Researcher: The target is a thiamine-binding protein domain-containing protein from Cytophagales: MTDHLITLGIQIVPKSTSHDTYALIDHAIDIIQQSGVKYQITPFETVMEGRYEDLMMISEIAQKAVLEAGADECLVYYRIHYRKNQNVTFEEKKLNL

The starting antibody Fv has heavy (HC) and light (LC) chains, each numbered sequentially: VH: QVQLVQSGAEVKKPGASVKVSCKASGYKLTHFYMEWVRQAPRQGLEWMGEIMPHRDKARLNQKFKDRVTMTRDTSTSTVYMELSSLRSEDTAVYYCARLTIDIGFTYWGQGTLVTVSS VL: DIVMTQTPLSLSVTPGQPASISCRSSQSLTIDPDNYFLYWYLHKPGQPPQLLIYEASNRYSGVPDRFSGSGSGTDFTLKISRVEAEDVGVYYCMQTFDYPWTFGGGTKVEIK

Modeller: Every structure and outcome here is a prediction, not an experimental result.

Researcher: The first mutant has HC R55E, I101T and D102E with LC F97W. HC Arg55 pairs with target Glu60, HC Ile101 packs against target Asp54 and Ile58, HC Asp102 grazes target Gly36, and LC Phe97 meets target Thr2. Would you expect these mutations to destabilise the complex?

Modeller: Yes, it is likely greatly destabilised. No reliable pose emerges. Repulsion between HC Glu55 and target Glu60 is one possible cause.

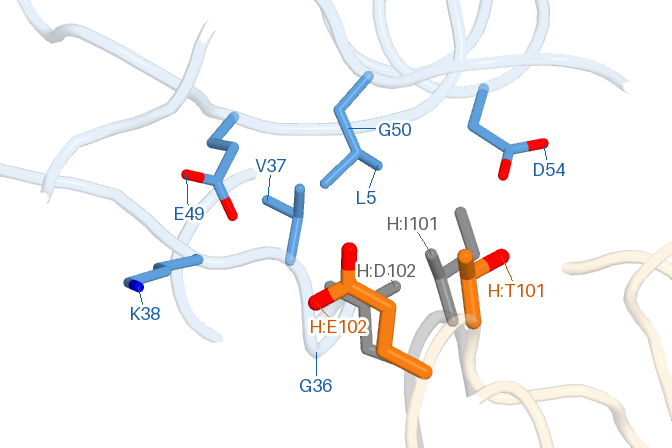
HC I101T and D102E overlaid on the parent's pose near target Gly36, Glu49 and Asp54, with old side chains gray, new ones orange and target residues blue. Throughout, dashed lines are the polar contacts of just the one model drawn; a bond that most other predictions lack is treated as absent in the text.

Researcher: Consider HC I101P with LC D32S, F37L and F97H. HC Ile101 bonds backbone to backbone with target Ser35, LC Asp32 skims target Asn87, and both LC phenylalanines contact target Arg51. Is this predicted to be the better binder?

Modeller: No, predicted far worse, without a dependable pose. Proline lacks an amide hydrogen and restricts the backbone, which may compromise the bond to target Ser35.

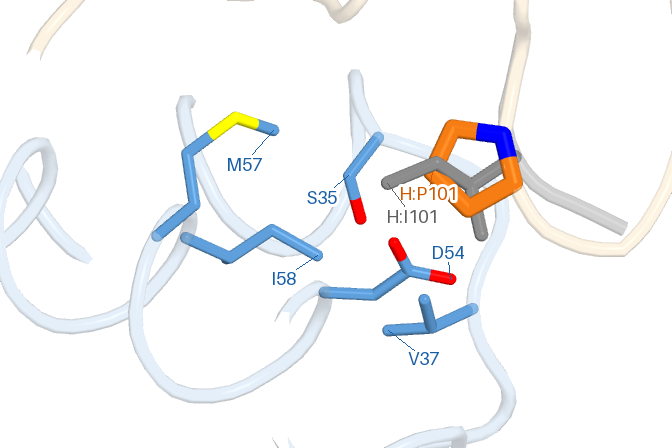
HC I101P beside target Ser35, Asp54 and Ile58.

Researcher: HC Thr30 brushes target Ile61, and HC Asp102 lies loosely against target Gly36 and Glu49. Would HC T30S with D102N be a gain or a loss for binding?

Modeller: A predicted gain, so this becomes the parent. HC Asn102 hydrogen-bonds to the target Gly36 backbone, and LC Asp98 to that of target Thr2, while HC Ser30 stays marginal. A neutral amide may suit the neighbourhood of target Glu49, though neither mutation is isolated.

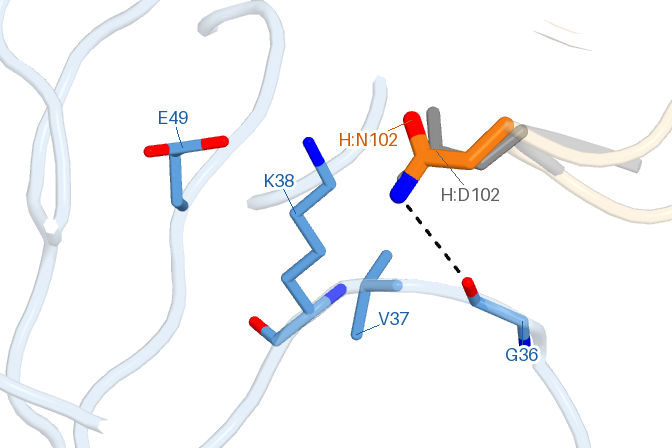
HC D102N beside target Gly36, Lys38 and Glu49.

Researcher: HC Phe32 rests on target Gln34 and Ser35, LC Thr30 and Ile31 adjoin target Asn87, and LC Tyr99 covers target Thr2. Would HC F32M with LC T30S, I31L and Y99P disrupt binding?

Modeller: Yes, predicted binding weakens. LC Leu31 spreads over target His4 and Asn85 to Asn87, but HC Met32 and LC Pro99 make only faint contact, and LC Asp98 loses its bond to target Thr2. Losing both aromatic rings may outweigh the additions.

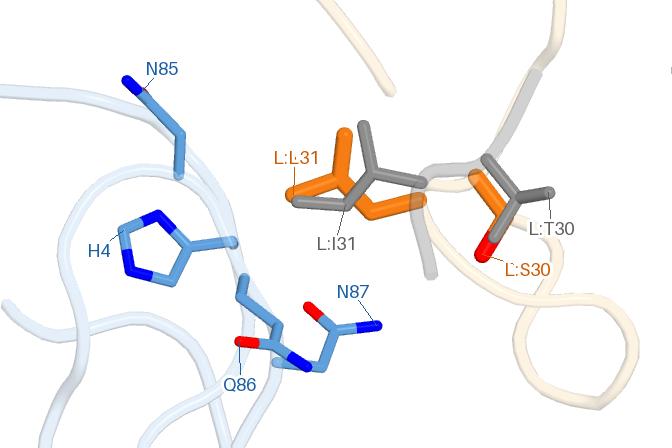
LC I31L and T30S near target His4, Gln86 and Asn87.

Researcher: HC F32E and N102H replace the ring against target Gln34 and Ser35 and the amide bonded to target Gly36. Would you expect a less stable complex?

Modeller: Yes, likely much less stable, with no trustworthy pose. Putting charge at a packing site could be costly, as could fitting a ring in the amide's place.

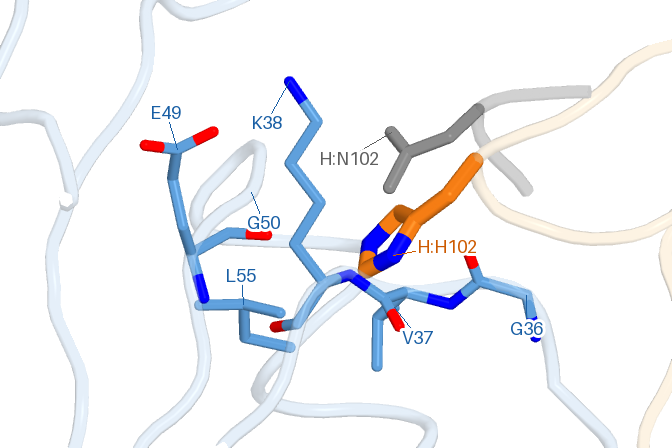
HC N102H overlaid on the parent's pose near target Gly36, Val37 and Glu49.

Researcher: LC Leu29 has no lasting target contact, while LC Phe37 lies against target Arg51. Is the mutant with LC L29V and F37L predicted to bind better?

Modeller: Yes, predicted better, and it becomes the parent. LC Val29 stays off the target and LC Leu37 only grazes target Arg51. LC Asn35 gains a hydrogen bond to target Glu49, although LC Asp32 also nears that acid. The loop may settle differently; the mutated residues' own contacts don't explain the gain.

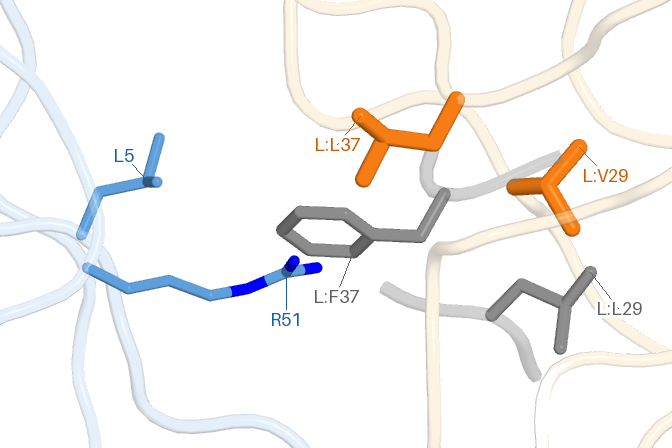
LC F37L and L29V with target Leu5 and Arg51.

Researcher: HC Phe32 sits on target Gln34, and LC Trp101 skims target Thr2 and Arg51. Would HC F32I with LC W101S be a gain or a loss?

Modeller: A large predicted loss. HC Ile32 packs against target Ser35, Met57 and Ile58, LC Ser101 loses contact, and the salt bridge from HC Lys57 to target Glu53 disappears. The bulky aromatics may hold the surrounding loops in position.

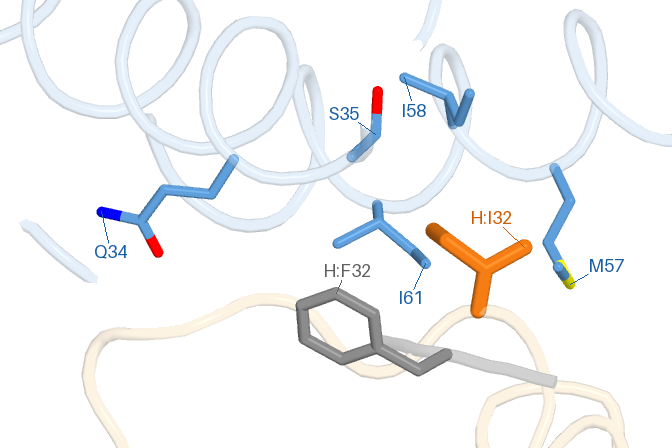
HC F32I among target Gln34, Ser35, Met57 and Ile58.

Researcher: Take HC S30T and R59N with LC I31V and L37F. HC Ser30 brushes target Ile61, HC Arg59 pairs with target Glu53, LC Ile31 packs against target Leu5, and LC Leu37 grazes target Arg51. Would these disrupt binding?

Modeller: No, they enhance predicted binding and carry forward. HC Asn59 hydrogen-bonds to target Glu53, while HC Thr30 stays peripheral. LC Val31 packs against target Met1 and Asn87, and LC Phe37 against target Met1 and Arg51. Enclosing that methionine plausibly helps, but no single mutation can take the credit.

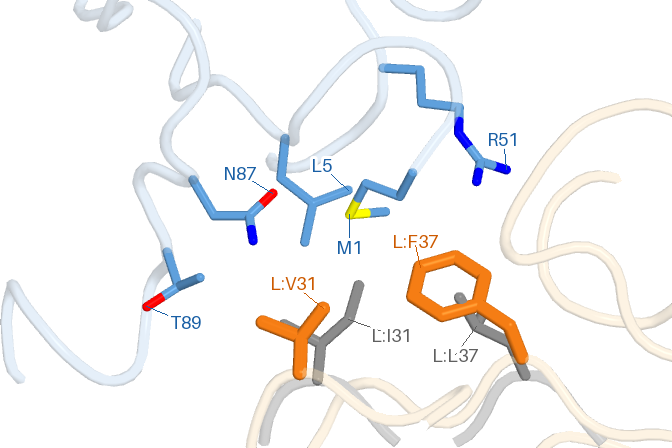
LC I31V and L37F near target Met1, Arg51 and Asn87.

Researcher: HC Arg55 pairs with target Glu60, HC Asn102 bonds to target Gly36, LC Asp32 bonds to target Thr89, and LC Phe37 covers target Met1 and Arg51. Would HC R55H and N102D with LC D32G and F37W destabilise the complex?

Modeller: Yes, likely severely. The pose is unresolved, but giving up a salt bridge and hydrogen-bonding groups together could explain it.

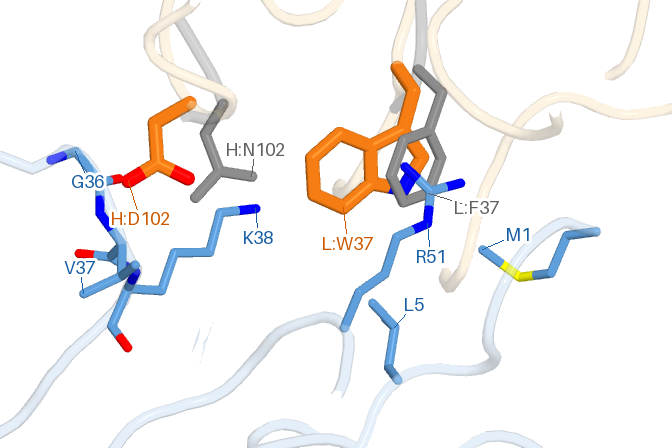
HC N102D and LC F37W overlaid on the parent's pose near target Met1, Gly36 and Arg51.

Researcher: Now HC M52N and N59R with LC N35D and T96D. HC Met52 packs against target Glu53 and Met57. Hydrogen bonds join HC Asn59 to target Glu53, LC Asn35 to target Lys38 and Glu49, and the LC Thr96 backbone to target Arg51. Is this predicted to bind better?

Modeller: No, predicted comparable, so the parent stays. HC Asn52 keeps target Met57, and LC Asp96 keeps the backbone bond. HC Arg59 forms salt bridges with target Asp3 and Glu53, and LC Asp35 with target Lys38. Repulsion from target Glu49 and lost packing elsewhere may cancel those gains.

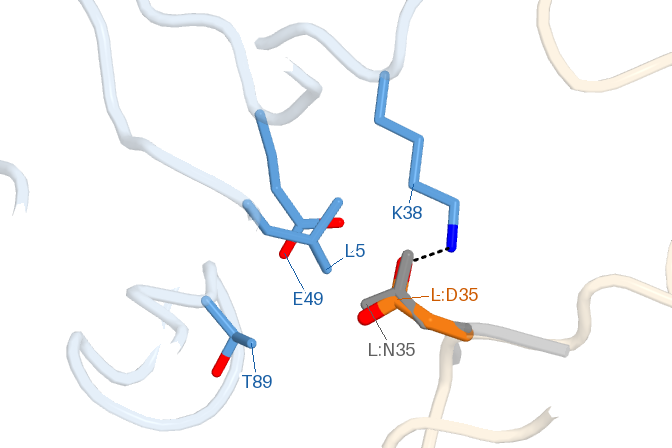
LC N35D beside target Leu5, Lys38 and Glu49.

Researcher: HC Tyr33 hydrogen-bonds to target Glu53 and Asp54 and lies on Met57; LC Asp98 packs against target Met1 and bonds to Thr2. Would HC Y33R with LC D98N be a gain or a loss?

Modeller: A predicted loss. HC Arg33 pairs with target Asp54 and still meets Met57, but LC Asn98 merely brushes target Met1. The salt bridge apparently doesn't repay the missing hydrogen bonds.

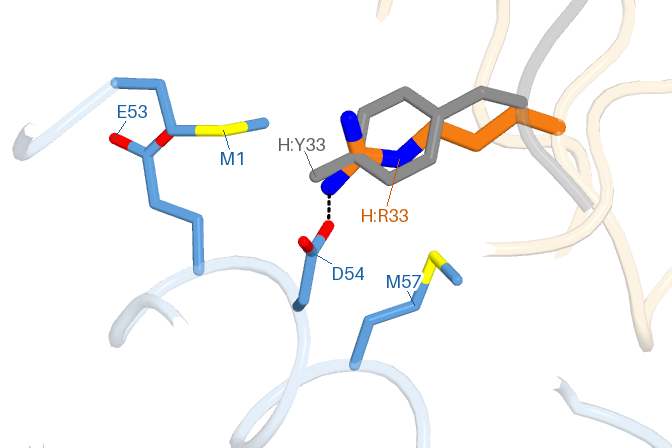
HC Y33R beside target Glu53, Asp54 and Met57.

Researcher: HC His31 rests on target Ile31 and Ile61, while HC Thr100 skims target Gln34 to Gly36. Would HC H31V with T100L disrupt binding?

Modeller: Yes, predicted binding is badly disrupted. Both replacements touch only lightly, though HC Lys28 gains a salt bridge to target Glu68. Hydrophobicity alone may not substitute for the fit of histidine's flat ring.

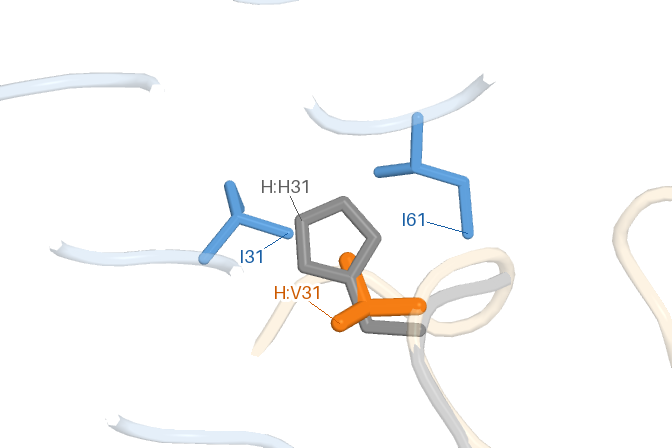
HC H31V beside target Ile31 and Ile61.

Researcher: HC Ile101 nestles against target Val37, Asp54 and Ile58, and HC Asn102 bonds to target Gly36. Would you expect HC I101Y with N102H to destabilise the complex?

Modeller: Yes, it is likely far less stable, and no convincing pose forms. Two adjacent rings may be too bulky for this site.

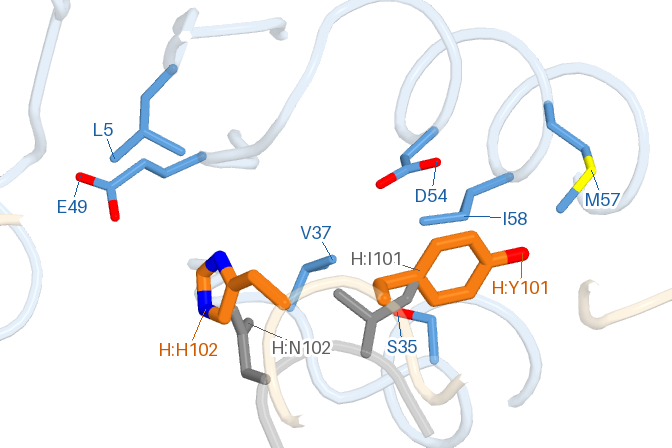
HC I101Y and N102H near target Ser35, Val37, Asp54 and Ile58.

Researcher: HC I101T changes that same packed isoleucine, and LC N35S replaces the amide bonded to target Lys38 and Glu49. Is this mutant predicted to be the better binder?

Modeller: No, predicted much worse, with its placement uncertain. Threonine keeps the branching but offers less nonpolar surface, and serine may be too short to reach both partners.

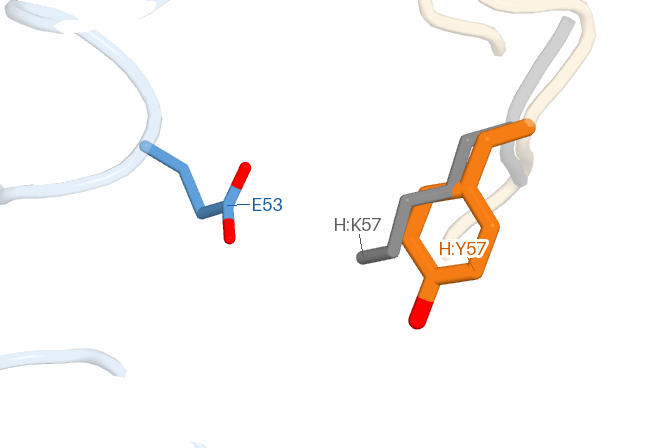
HC K57Y with target Glu53.

Researcher: Before leaving that mutant, take a separate one from the same parent, HC K57Y with LC W101D. HC Lys57 pairs with target Glu53, and LC Trp101 grazes target Thr2 and Arg51. Is that a gain or a loss?

Modeller: A large predicted loss. Neither replacement holds contact, HC His54 loses its bond to target Glu60, and LC Tyr99 stops packing against target Thr2. Lost charge pairing and loop support may both matter. Like HC I101T with LC N35S, it is not carried forward.

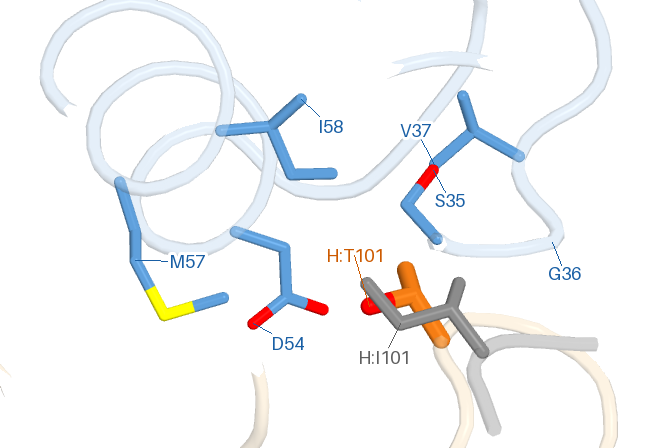
HC I101T beside target Val37, Asp54 and Ile58.

Researcher: HC His31 covers target Ile31 and Ile61, LC Val31 meets target Met1 and Asn87, LC Glu55 pairs with target Lys38, and LC Tyr99 holds target Thr2. Would HC H31L with LC V31I, E55Y and Y99N disrupt binding?

Modeller: Yes, predicted binding falls sharply, leaving no reliable pose. Removing two packing rings and a salt bridge probably weakens several patches at once.

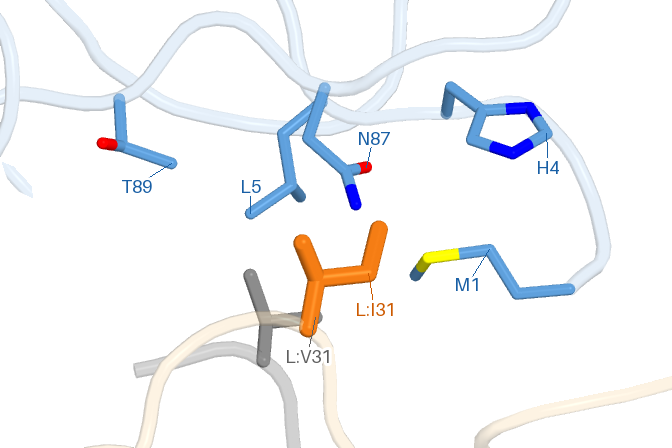
LC V31I overlaid on the parent's pose near target Met1, Leu5 and Asn87.

Researcher: HC Ile101 contacts target Val37, Asp54 and Ile58, and LC Asp32 bonds to target Thr89 near Glu49. Would HC I101A with LC D32E destabilise the complex?

Modeller: Yes, likely by a wide margin, with no settled pose. Alanine may leave a cavity, while glutamate retains the negative charge near target Glu49.

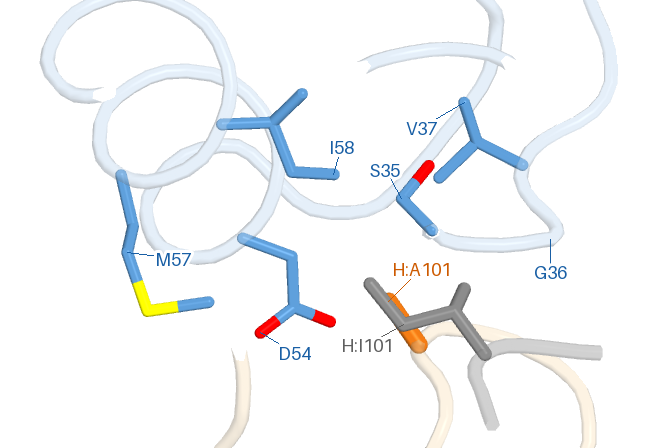
HC I101A beside target Val37, Asp54 and Ile58.

Researcher: HC Phe32 meets target Gln34, HC Asn102 bonds to target Gly36, LC Phe37 covers target Met1 and Arg51, and LC Glu55 pairs with target Lys38. Is HC F32H and N102G with LC F37L and E55R predicted to bind better?

Modeller: No, predicted far worse. LC Leu37 loses steady contact and the other replacements only graze the target. Reversing the charge facing target Lys38 probably compounds the lost packing and hydrogen bond.

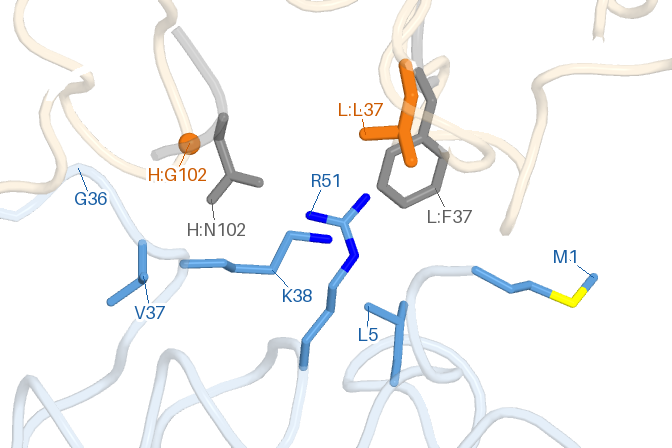
HC N102G and LC F37L with target Met1, Gly36 and Arg51.

Researcher: Which design is best overall?

Modeller: The current parent, predicted to bind far better than the start. Its net mutations are HC R59N and D102N with LC L29V and I31V: VH: QVQLVQSGAEVKKPGASVKVSCKASGYKLTHFYMEWVRQAPRQGLEWMGEIMPHRDKANLNQKFKDRVTMTRDTSTSTVYMELSSLRSEDTAVYYCARLTINIGFTYWGQGTLVTVSS VL: DIVMTQTPLSLSVTPGQPASISCRSSQSVTVDPDNYFLYWYLHKPGQPPQLLIYEASNRYSGVPDRFSGSGSGTDFTLKISRVEAEDVGVYYCMQTFDYPWTFGGGTKVEIK

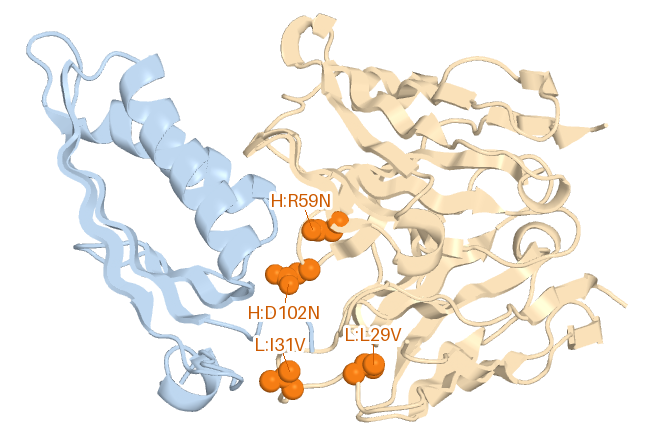
The final complex, target pale blue and binder pale orange, with side chains that differ from the start as orange spheres.

Researcher: What does this target want from a binder?

Modeller: Because mutations come in groups, each preference is an inference. The predictions favor a fitted hydrophobic side chain, HC Ile101, against target Val37, Asp54 and Ile58, beside a neutral amide, HC Asn102, bonding to target Gly36. They favor rings at HC His31, Phe32 and Tyr33, positive HC Arg55 and Lys57 facing target Glu60 and Glu53, and a hydrogen-bond donor at HC position 59.

On the light chain, they favor Glu55 and Asn35 engaging target Lys38, with LC Val31, Phe37 and Phe97 to Tyr99 surrounding target Met1 and Thr2, though leucine can serve at LC position 37. They disfavor resizing HC Ile101, reversing paired charges, stripping the HC rings, or replacing LC Trp101, however light its own contact.